Nanobody design against a DUF971 domain-containing protein

The target is a DUF971 domain-containing protein from Myxococcia.

Target sequence: MRKDEGQLPSKIEQRDARTLSIIWADGIESLIDVRALRLACGCANCVDEWSGDALLAPHSVPSDIAPVGIQSVGRYAIQIDWSDGHSTGIYPFERLRKLADDGLLEAQATKTDGLTNGAS

Starting nanobody, numbered sequentially along the chain: QVKLEESGGGLVQAGGSLRLSCAASERLFDDYAMAWFRQAPGAEREFVAVIRGRFNIIYYADSVKGRFTISRDNAKVTVYLQMNNLKREDTAVYFCAVTESNIRTPSPENFDYWGQGTQVTVSS

Modelled complex:
Amino acid sequence: MRKDEGQLPSKIEQRDARTLSIIWADGIESLIDVRALRLACGCANCVDEWSGDALLAPHSVPSDIAPVGIQSVGRYAIQIDWSDGHSTGIYPFERLRKLADDGLLEAQATKTDGLTNGAS
Amino acid sequence: QVKLEESGGGLVQAGGSLRLSCAASERLFDDYAMAWFRQAPGAEREFVAVIRGRFNIIYYADSVKGRFTISRDNAKVTVYLQMNNLKREDTAVYFCAVTESNIRTPSPENFDYWGQGTQVTVSS
């Protein structure tokens, strides 16, 4: 398998209300929490293009946020329409794979109950 | 001119399964969206499932999530709908539809080509 082919999705599917599944061409599956994904939006409305600071306040994103539309952008990304009306987020596949591999797209309750080895 | 031919409909008891197929007359798989819609008597056509583009982006109506699975076979130019745990409310004519458009919502007006439909009847 070519390196760039392993970073392309073979399937993108909403598994349940909170989970987006991406199966990559290299056979890896990423299970992505949709709220974490919404919070990871890199568009100019969510990230200050000058400082890189987050403009999106986490508590402003509903706990039941959901994708209402997912479209491909060229051959390199998806664009997601969100239930909060936000639709400017474009997610390059390379970025999605990196965020998922780094554990940054998991549900915080699932991740954080073991993150500090005892939880605060 | 894309022709779509559905098959696999029929009568099934509640809790049963059916697999619908839709064969396209020409290759569609790069940027096409292929979808299933259904229409019960006296109702408007409603979305069931869609598979889109080269990355197989899949979306389901809430009423069928977890019970229905859309898939496709590139070699046969065919999309499938595996329907499990069927309920009486799934009774409808099921239509296959295709568009080359980059759709944001899976509404009937966004699809260019339609099959003639296959009847699914779920009895108790």

All structures and binding outcomes described here are computed predictions, not measurements.

The first mutant, F55Y/I58K, is predicted to bind much worse than the starting nanobody, our initial template. In the template's CDR2, Phe55 lies against the target's Leu8, Pro9, Arg75 and Phe93, while Ile58 touches target Lys11 and Glu13 and forms a backbone hydrogen bond with Ile12. The mutant cannot be placed reliably, so its contacts are unknown. A hydroxyl may fit poorly in the largely nonpolar site around position 55, or the new lysine may be repelled by Lys11.

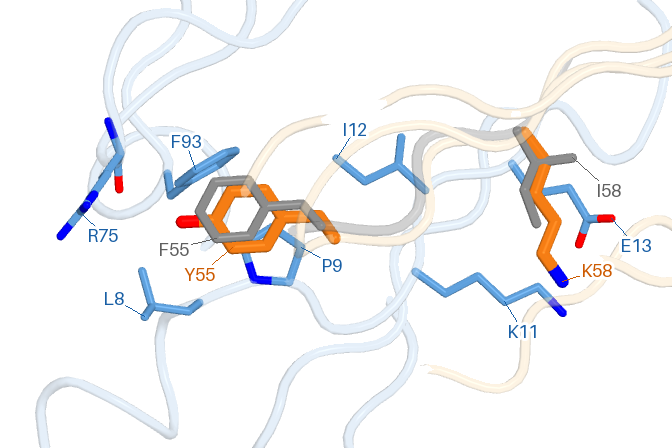
F55Y/I58K laid onto the template's pose near target Pro9, Lys11, Glu13 and Phe93, with old side chains in gray, new ones in orange and target residues in blue. Throughout, dashed lines are the polar contacts of just the one model drawn; the text counts only contacts that most of the models share.

F55M/I57L/R104K is predicted to be strongly deleterious and yields no dependable complex. In the template, Ile57 rests on target Ile12 and Ile70, and Arg104 in CDR3 contacts target Gln71 and forms a salt bridge with Asp81. The substitutions look conservative, but they remove an aromatic ring, a beta branch and a guanidinium group. Preserving hydrophobicity and charge is apparently not enough.

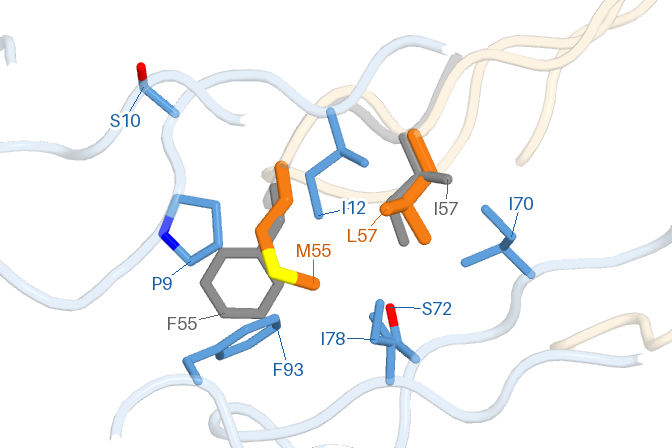
F55M and I57L near target Pro9, Ile12, Ile70 and Phe93.

With N56Y/I58E, predicted binding is far weaker, and the binding mode is uncertain. The template's Asn56 hydrogen bonds to the backbone of target Ser10, and both 56 and 58 pair their main chains with target Ile12. A bulky tyrosine could disturb this pairing, and glutamate would bring a like charge near target Glu13.

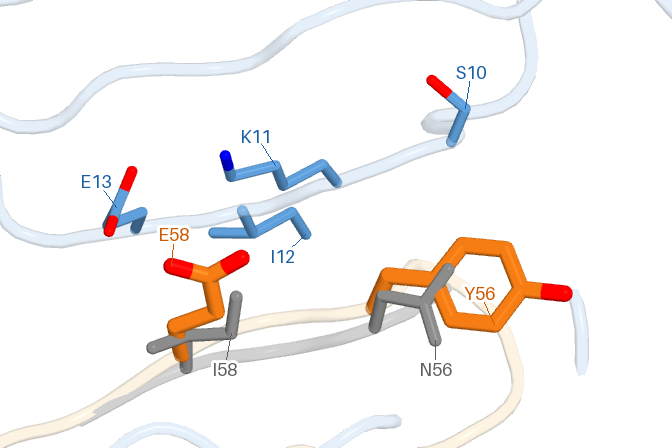
N56Y/I58E laid onto the template's pose beside target Ser10, Lys11, Ile12 and Glu13.

N56Q/Y59F is predicted to bind better and becomes the template. Gln56 keeps the hydrogen bonds to target Ser10 and Ile12, and its longer side chain also lies along Lys11. Tyr59 had no stable contact, whereas Phe59 meets target Pro67, Val68 and Gly69. The nanobody's Lys65 also comes against target Gln14. The gain plausibly reflects more buried surface with the backbone pairing intact, though we cannot assign it to either substitution.

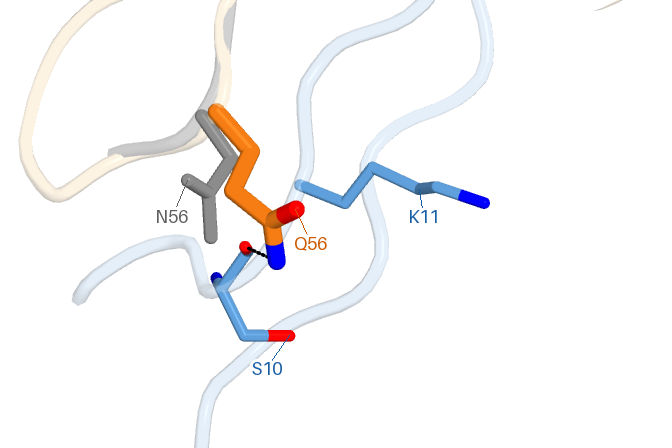
N56Q beside target Ser10 and Lys11.

For F55W/Q56W/I58M, predicted binding is much weaker than for the new template, and no trustworthy arrangement emerges. All three positions belong to the stretch that hydrogen bonds to the main chain of target Ile12. Adjacent tryptophans may be too large to let the backbones approach, and Gln56's amide, which bonded to target Ser10, is gone.

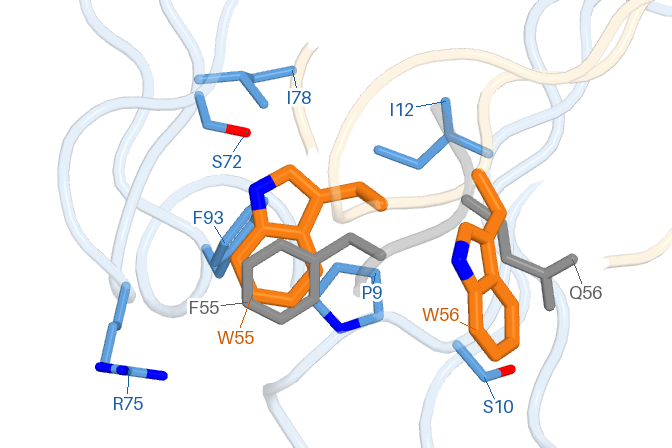
F55W and Q56W near target Pro9, Ser10, Ile12 and Phe93.

F55N/Q56V is predicted to bind far worse, with its position on the target unresolved. Asparagine offers a small polar group where the phenyl ring covered target Pro9, Arg75 and Phe93. Valine has no side-chain hydrogen bond to offer target Ser10. Either loss could contribute.

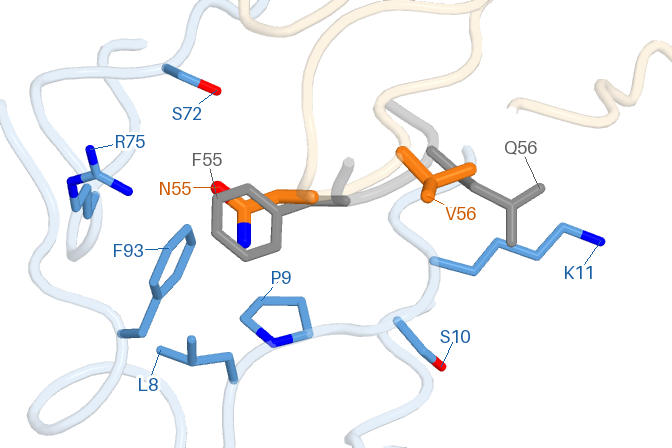
F55N/Q56V near target Pro9, Ser10, Lys11, Arg75 and Phe93.

R54L/F59L/T105V is predicted to be strongly beneficial, and all three substitutions enter the template. Arg54 pressed against target Arg75, putting like charges together, while the neutral Leu54 only grazes it. Leu59 trades target Pro67 and Val68 for Ile70, keeping Gly69. Val105 touches target Val68 and Asp81, where threonine had no lasting contact, and the nanobody's Ile57 now reaches target Gln71. Relief of repulsion and added nonpolar contact are both reasonable explanations.

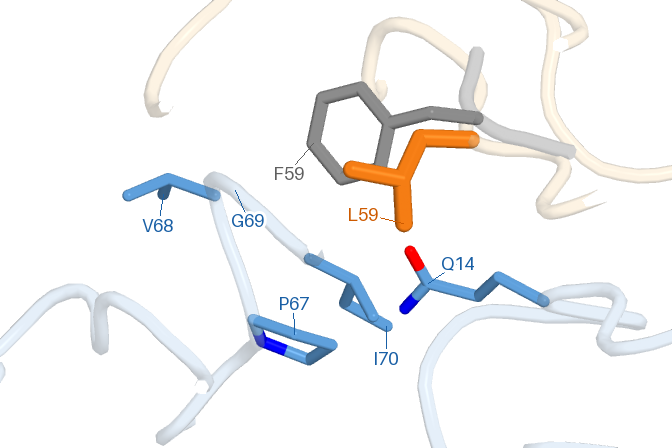
F59L among target Pro67, Val68, Gly69 and Ile70.

Next, L54Y/F55L/I58K is predicted to bind much worse. Tyr54 gains contact with target Ser72 and Arg75, but Leu55 loses those residues, sitting instead against Pro9, Ser10 and Phe93. Lys58 retains its backbone bonds and its contact with target Glu13 but leaves Lys11. The unchanged Gln56 loses its interactions with target Ser10, Lys11 and Ile12, which suggests that substitutions can loosen a neighbor's hold.

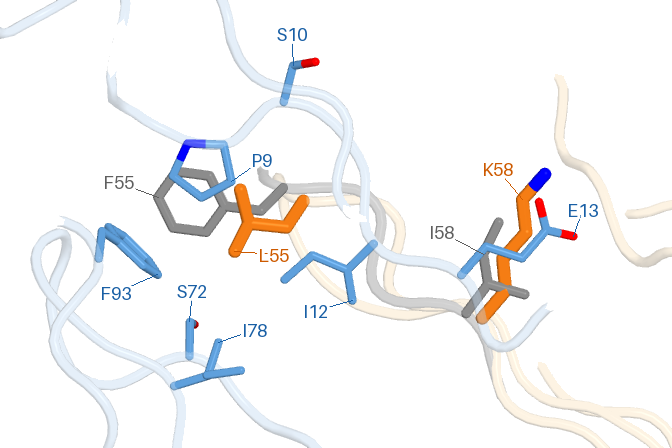
F55L and I58K near target Pro9, Ser10, Glu13 and Phe93.

Predicted binding is stronger with G53S/L59Y, which is carried forward. Position 53 makes no steady contact before or after. Tyr59 keeps the leucine's contacts with target Gly69 and Ile70, adds Gln14 and Val68, and hydrogen bonds to the Ile70 backbone. This appears to outweigh lost contacts between nanobody Ile57, Ile58 and Tyr60 and target Gln71, Lys11 and Glu13, respectively, although Ser53 may help indirectly. Notice that tyrosine is the original residue at 59, where it initially had no stable partner. Its role seems to depend on its surroundings.

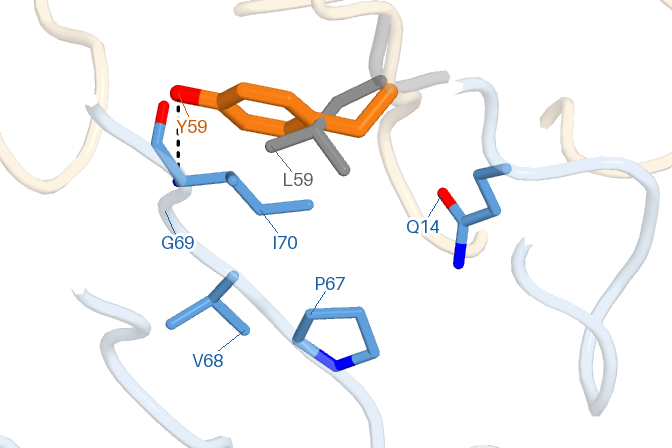
L59Y among target Gln14, Val68, Gly69 and Ile70.

The mutant F55Y/I57E/Y59P is predicted to be severely deleterious and has no credible docked structure. Glutamate puts a charge where Ile57 met target Ile12 and Ile70. Proline removes Tyr59's ring and a backbone NH, and may distort the strand. With these alongside, the mutant says little about tyrosine at 55.

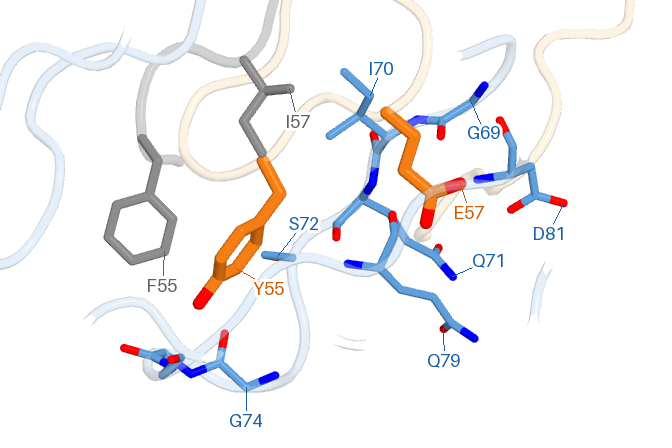
F55Y and I57E laid onto the template's pose near target Ile70, Gln71, Ser72 and Arg75.

F55N/Q56S/R104S is predicted to bind far worse, and its contacts cannot be assigned. In this template, Arg104 forms a salt bridge with target Asp81 and a hydrogen bond to the Ser87 backbone, and serine has neither the charge nor the reach. Shortening 55 and 56 probably also uncovers target Phe93 and Lys11, weakening both binding loops at once.

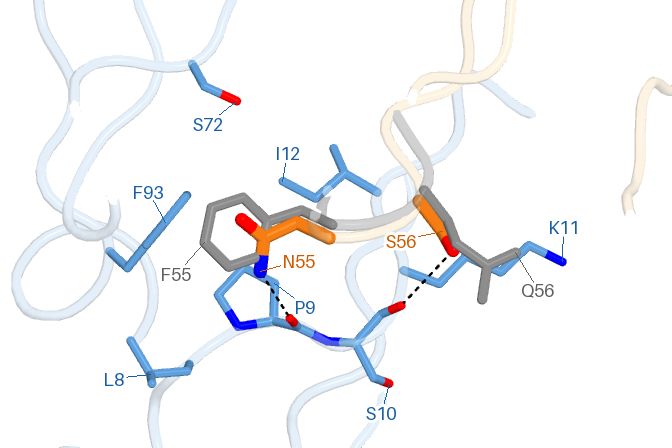
F55N and Q56S near target Pro9, Lys11, Ile12 and Phe93.

Predicted binding also falls sharply with F55K/I57T, for which no convincing complex is found. Lys55 would bring a positive charge near target Arg75 in place of the ring. Threonine keeps isoleucine's branching but is smaller and more polar, probably a poorer partner for target Ile12 and Ile70.

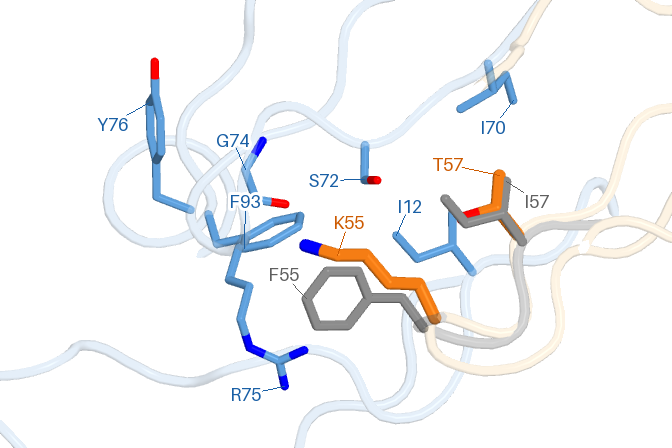
F55K/I57T laid onto the template's pose near target Ile12, Ile70, Arg75 and Phe93.

N102R/R104E is predicted to bind worse. Asn102 only brushed target Gln71, whereas Arg102 hydrogen bonds to Gln71, Gln79 and the Ser72 backbone. Glu104, however, gives up target Asp81 and Ser87 and touches only Gln71. Nanobody Tyr60 regains its bond to target Glu13, but Tyr59 loses its bond to Ile70 and Val105 leaves Val68. The new hydrogen bonds apparently do not repay the charge reversal near Asp81 and the accompanying losses.

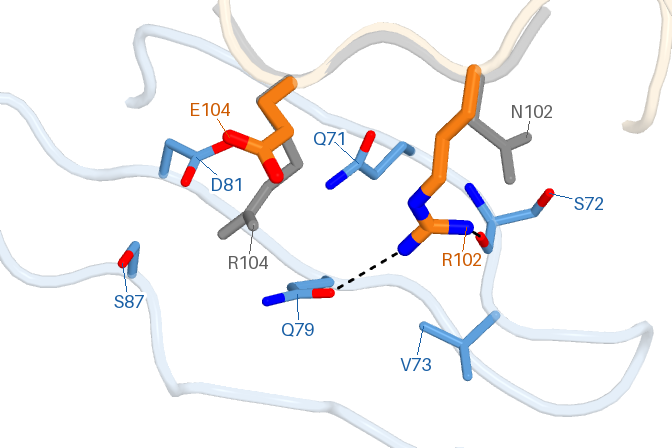
N102R/R104E near target Gln71, Ser72, Gln79, Asp81 and Ser87.

L54I/I103L, a pair of isomer swaps, is predicted to be deleterious. Like leucine, Ile54 only skims target Ser72 and Arg75, and it no longer brushes Gly74. Position 103 goes from a marginal contact with target Gln71 to a hydrogen bond through its own backbone. The contacts do not explain this decline.

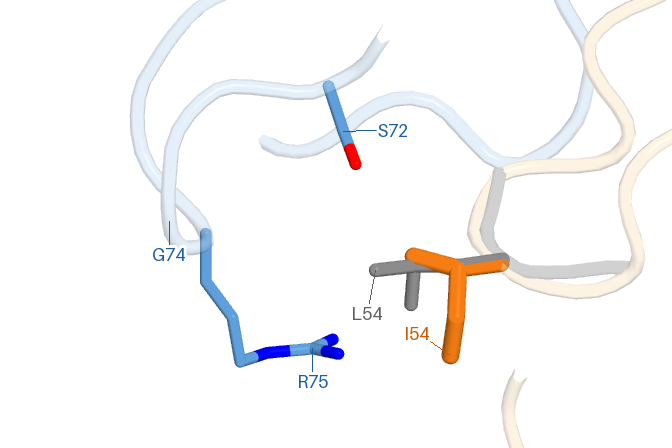
L54I beside target Ser72, Gly74 and Arg75.

With F55G/I103R, the nanobody is predicted to bind much worse and has no well-defined placement. Glycine removes the side chain that lay against target Pro9, Ser72, Arg75 and Phe93, and makes the loop more flexible. Ile103 had only a faint contact with target Gln71, so the missing ring is the likelier cause, though the added charge may matter too.

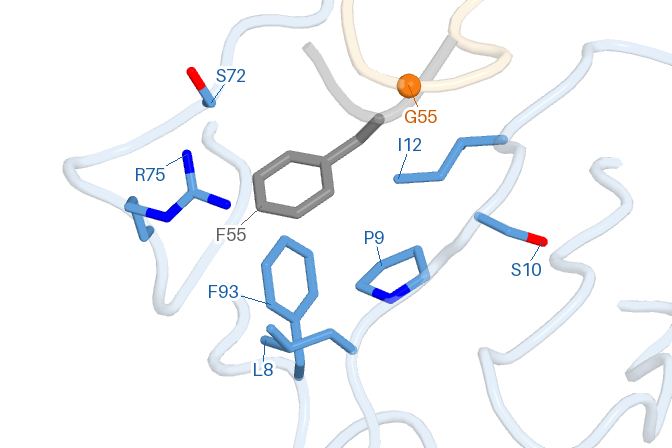
F55G laid onto the template's pose near target Pro9, Ser72, Arg75 and Phe93.

L54I/F55L/R104Y gives far weaker predicted binding, and the nanobody shifts on the target. Ile54 just grazes target Ser72, and Leu55 keeps only Phe93, losing even its backbone bond to Ile12. Tyr104 lies on target Pro67, Val68 and Gly69 instead of pairing with Asp81. Nanobody Ile58 and Asn102 pick up target Lys11 and Gln71, but Tyr59 leaves Gly69, and Tyr60 and Lys65 leave Gln14. Changing anchors in both loops may be what lets the interface slide.

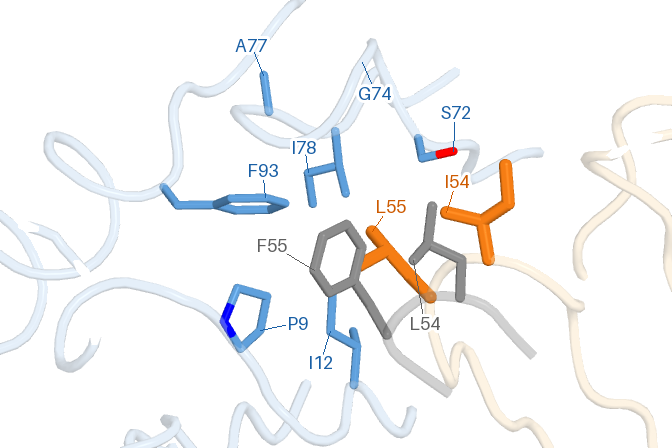
L54I and F55L near target Pro9, Ile12, Ser72 and Phe93.

Q56I/I58H is predicted to be strongly deleterious. Ile56 preserves glutamine's contacts with target Lys11 and Ile12. His58 keeps target Ile12 and Glu13 and adds Lys11, but loses the backbone bond to Gln14, while nanobody Val105 leaves target Val68. Frayed backbone pairing may contribute, although these modest changes do not fully account for so large a drop.

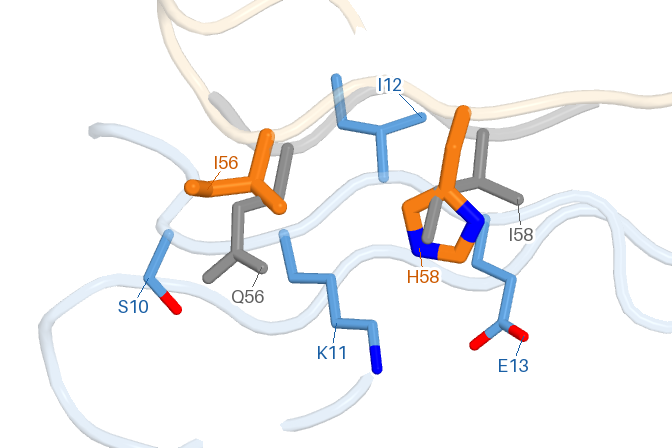
Q56I/I58H along target Ser10, Lys11, Ile12 and Glu13.

The best design is therefore the template established by G53S/L59Y. It differs from the start by G53S/R54L/N56Q/T105V, is predicted to bind much better, and has a confidently modelled interface.

Final nanobody: QVKLEESGGGLVQAGGSLRLSCAASERLFDDYAMAWFRQAPGAEREFVAVIRSLFQIIYYADSVKGRFTISRDNAKVTVYLQMNNLKREDTAVYFCAVTESNIRVPSPENFDYWGQGTQVTVSS

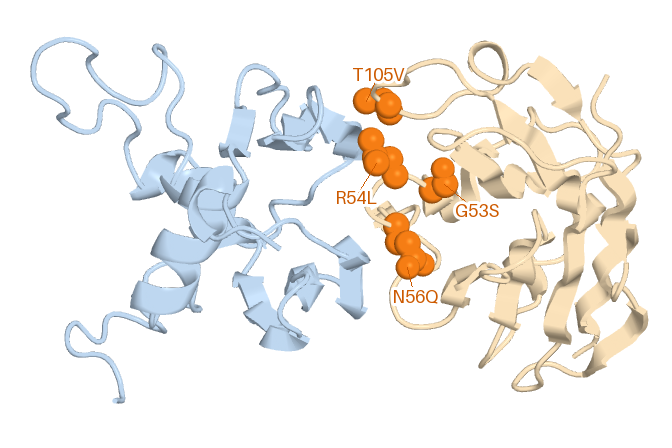
The final complex, with the target in pale blue, the nanobody in pale orange and side chains that differ from the start as orange spheres.

The predictions favor a binder whose CDR2 and adjoining framework pair their backbone with target Ile12 and Gln14. Along this stretch they favor Phe55 against target Pro9, Ser72, Arg75 and Phe93, Gln56 along Lys11, a branched nonpolar Ile57 on Ile12 and Ile70, and Ile58 beside Glu13. At 59 they favor tyrosine, whose ring covers target Val68 to Ile70, with a hydrogen bond to the Ile70 backbone. In CDR3, the preferred residues are a long, positive Arg104 for target Asp81 and a small, nonpolar Val105 for Val68. A neutral leucine at 54 suits the neighborhood of target Arg75.

The predictions argue against positive charge near target Arg75, charge at binder positions 57 and 58, bulky rings at 56, and disruption of the backbone pairing. Every mutant that replaces Phe55, Ile57, Ile58 or Arg104 is predicted to bind worse, even with similar side chains. Since each carries several substitutions, these preferences are inferred from recurring patterns, and no single residue's contribution is isolated.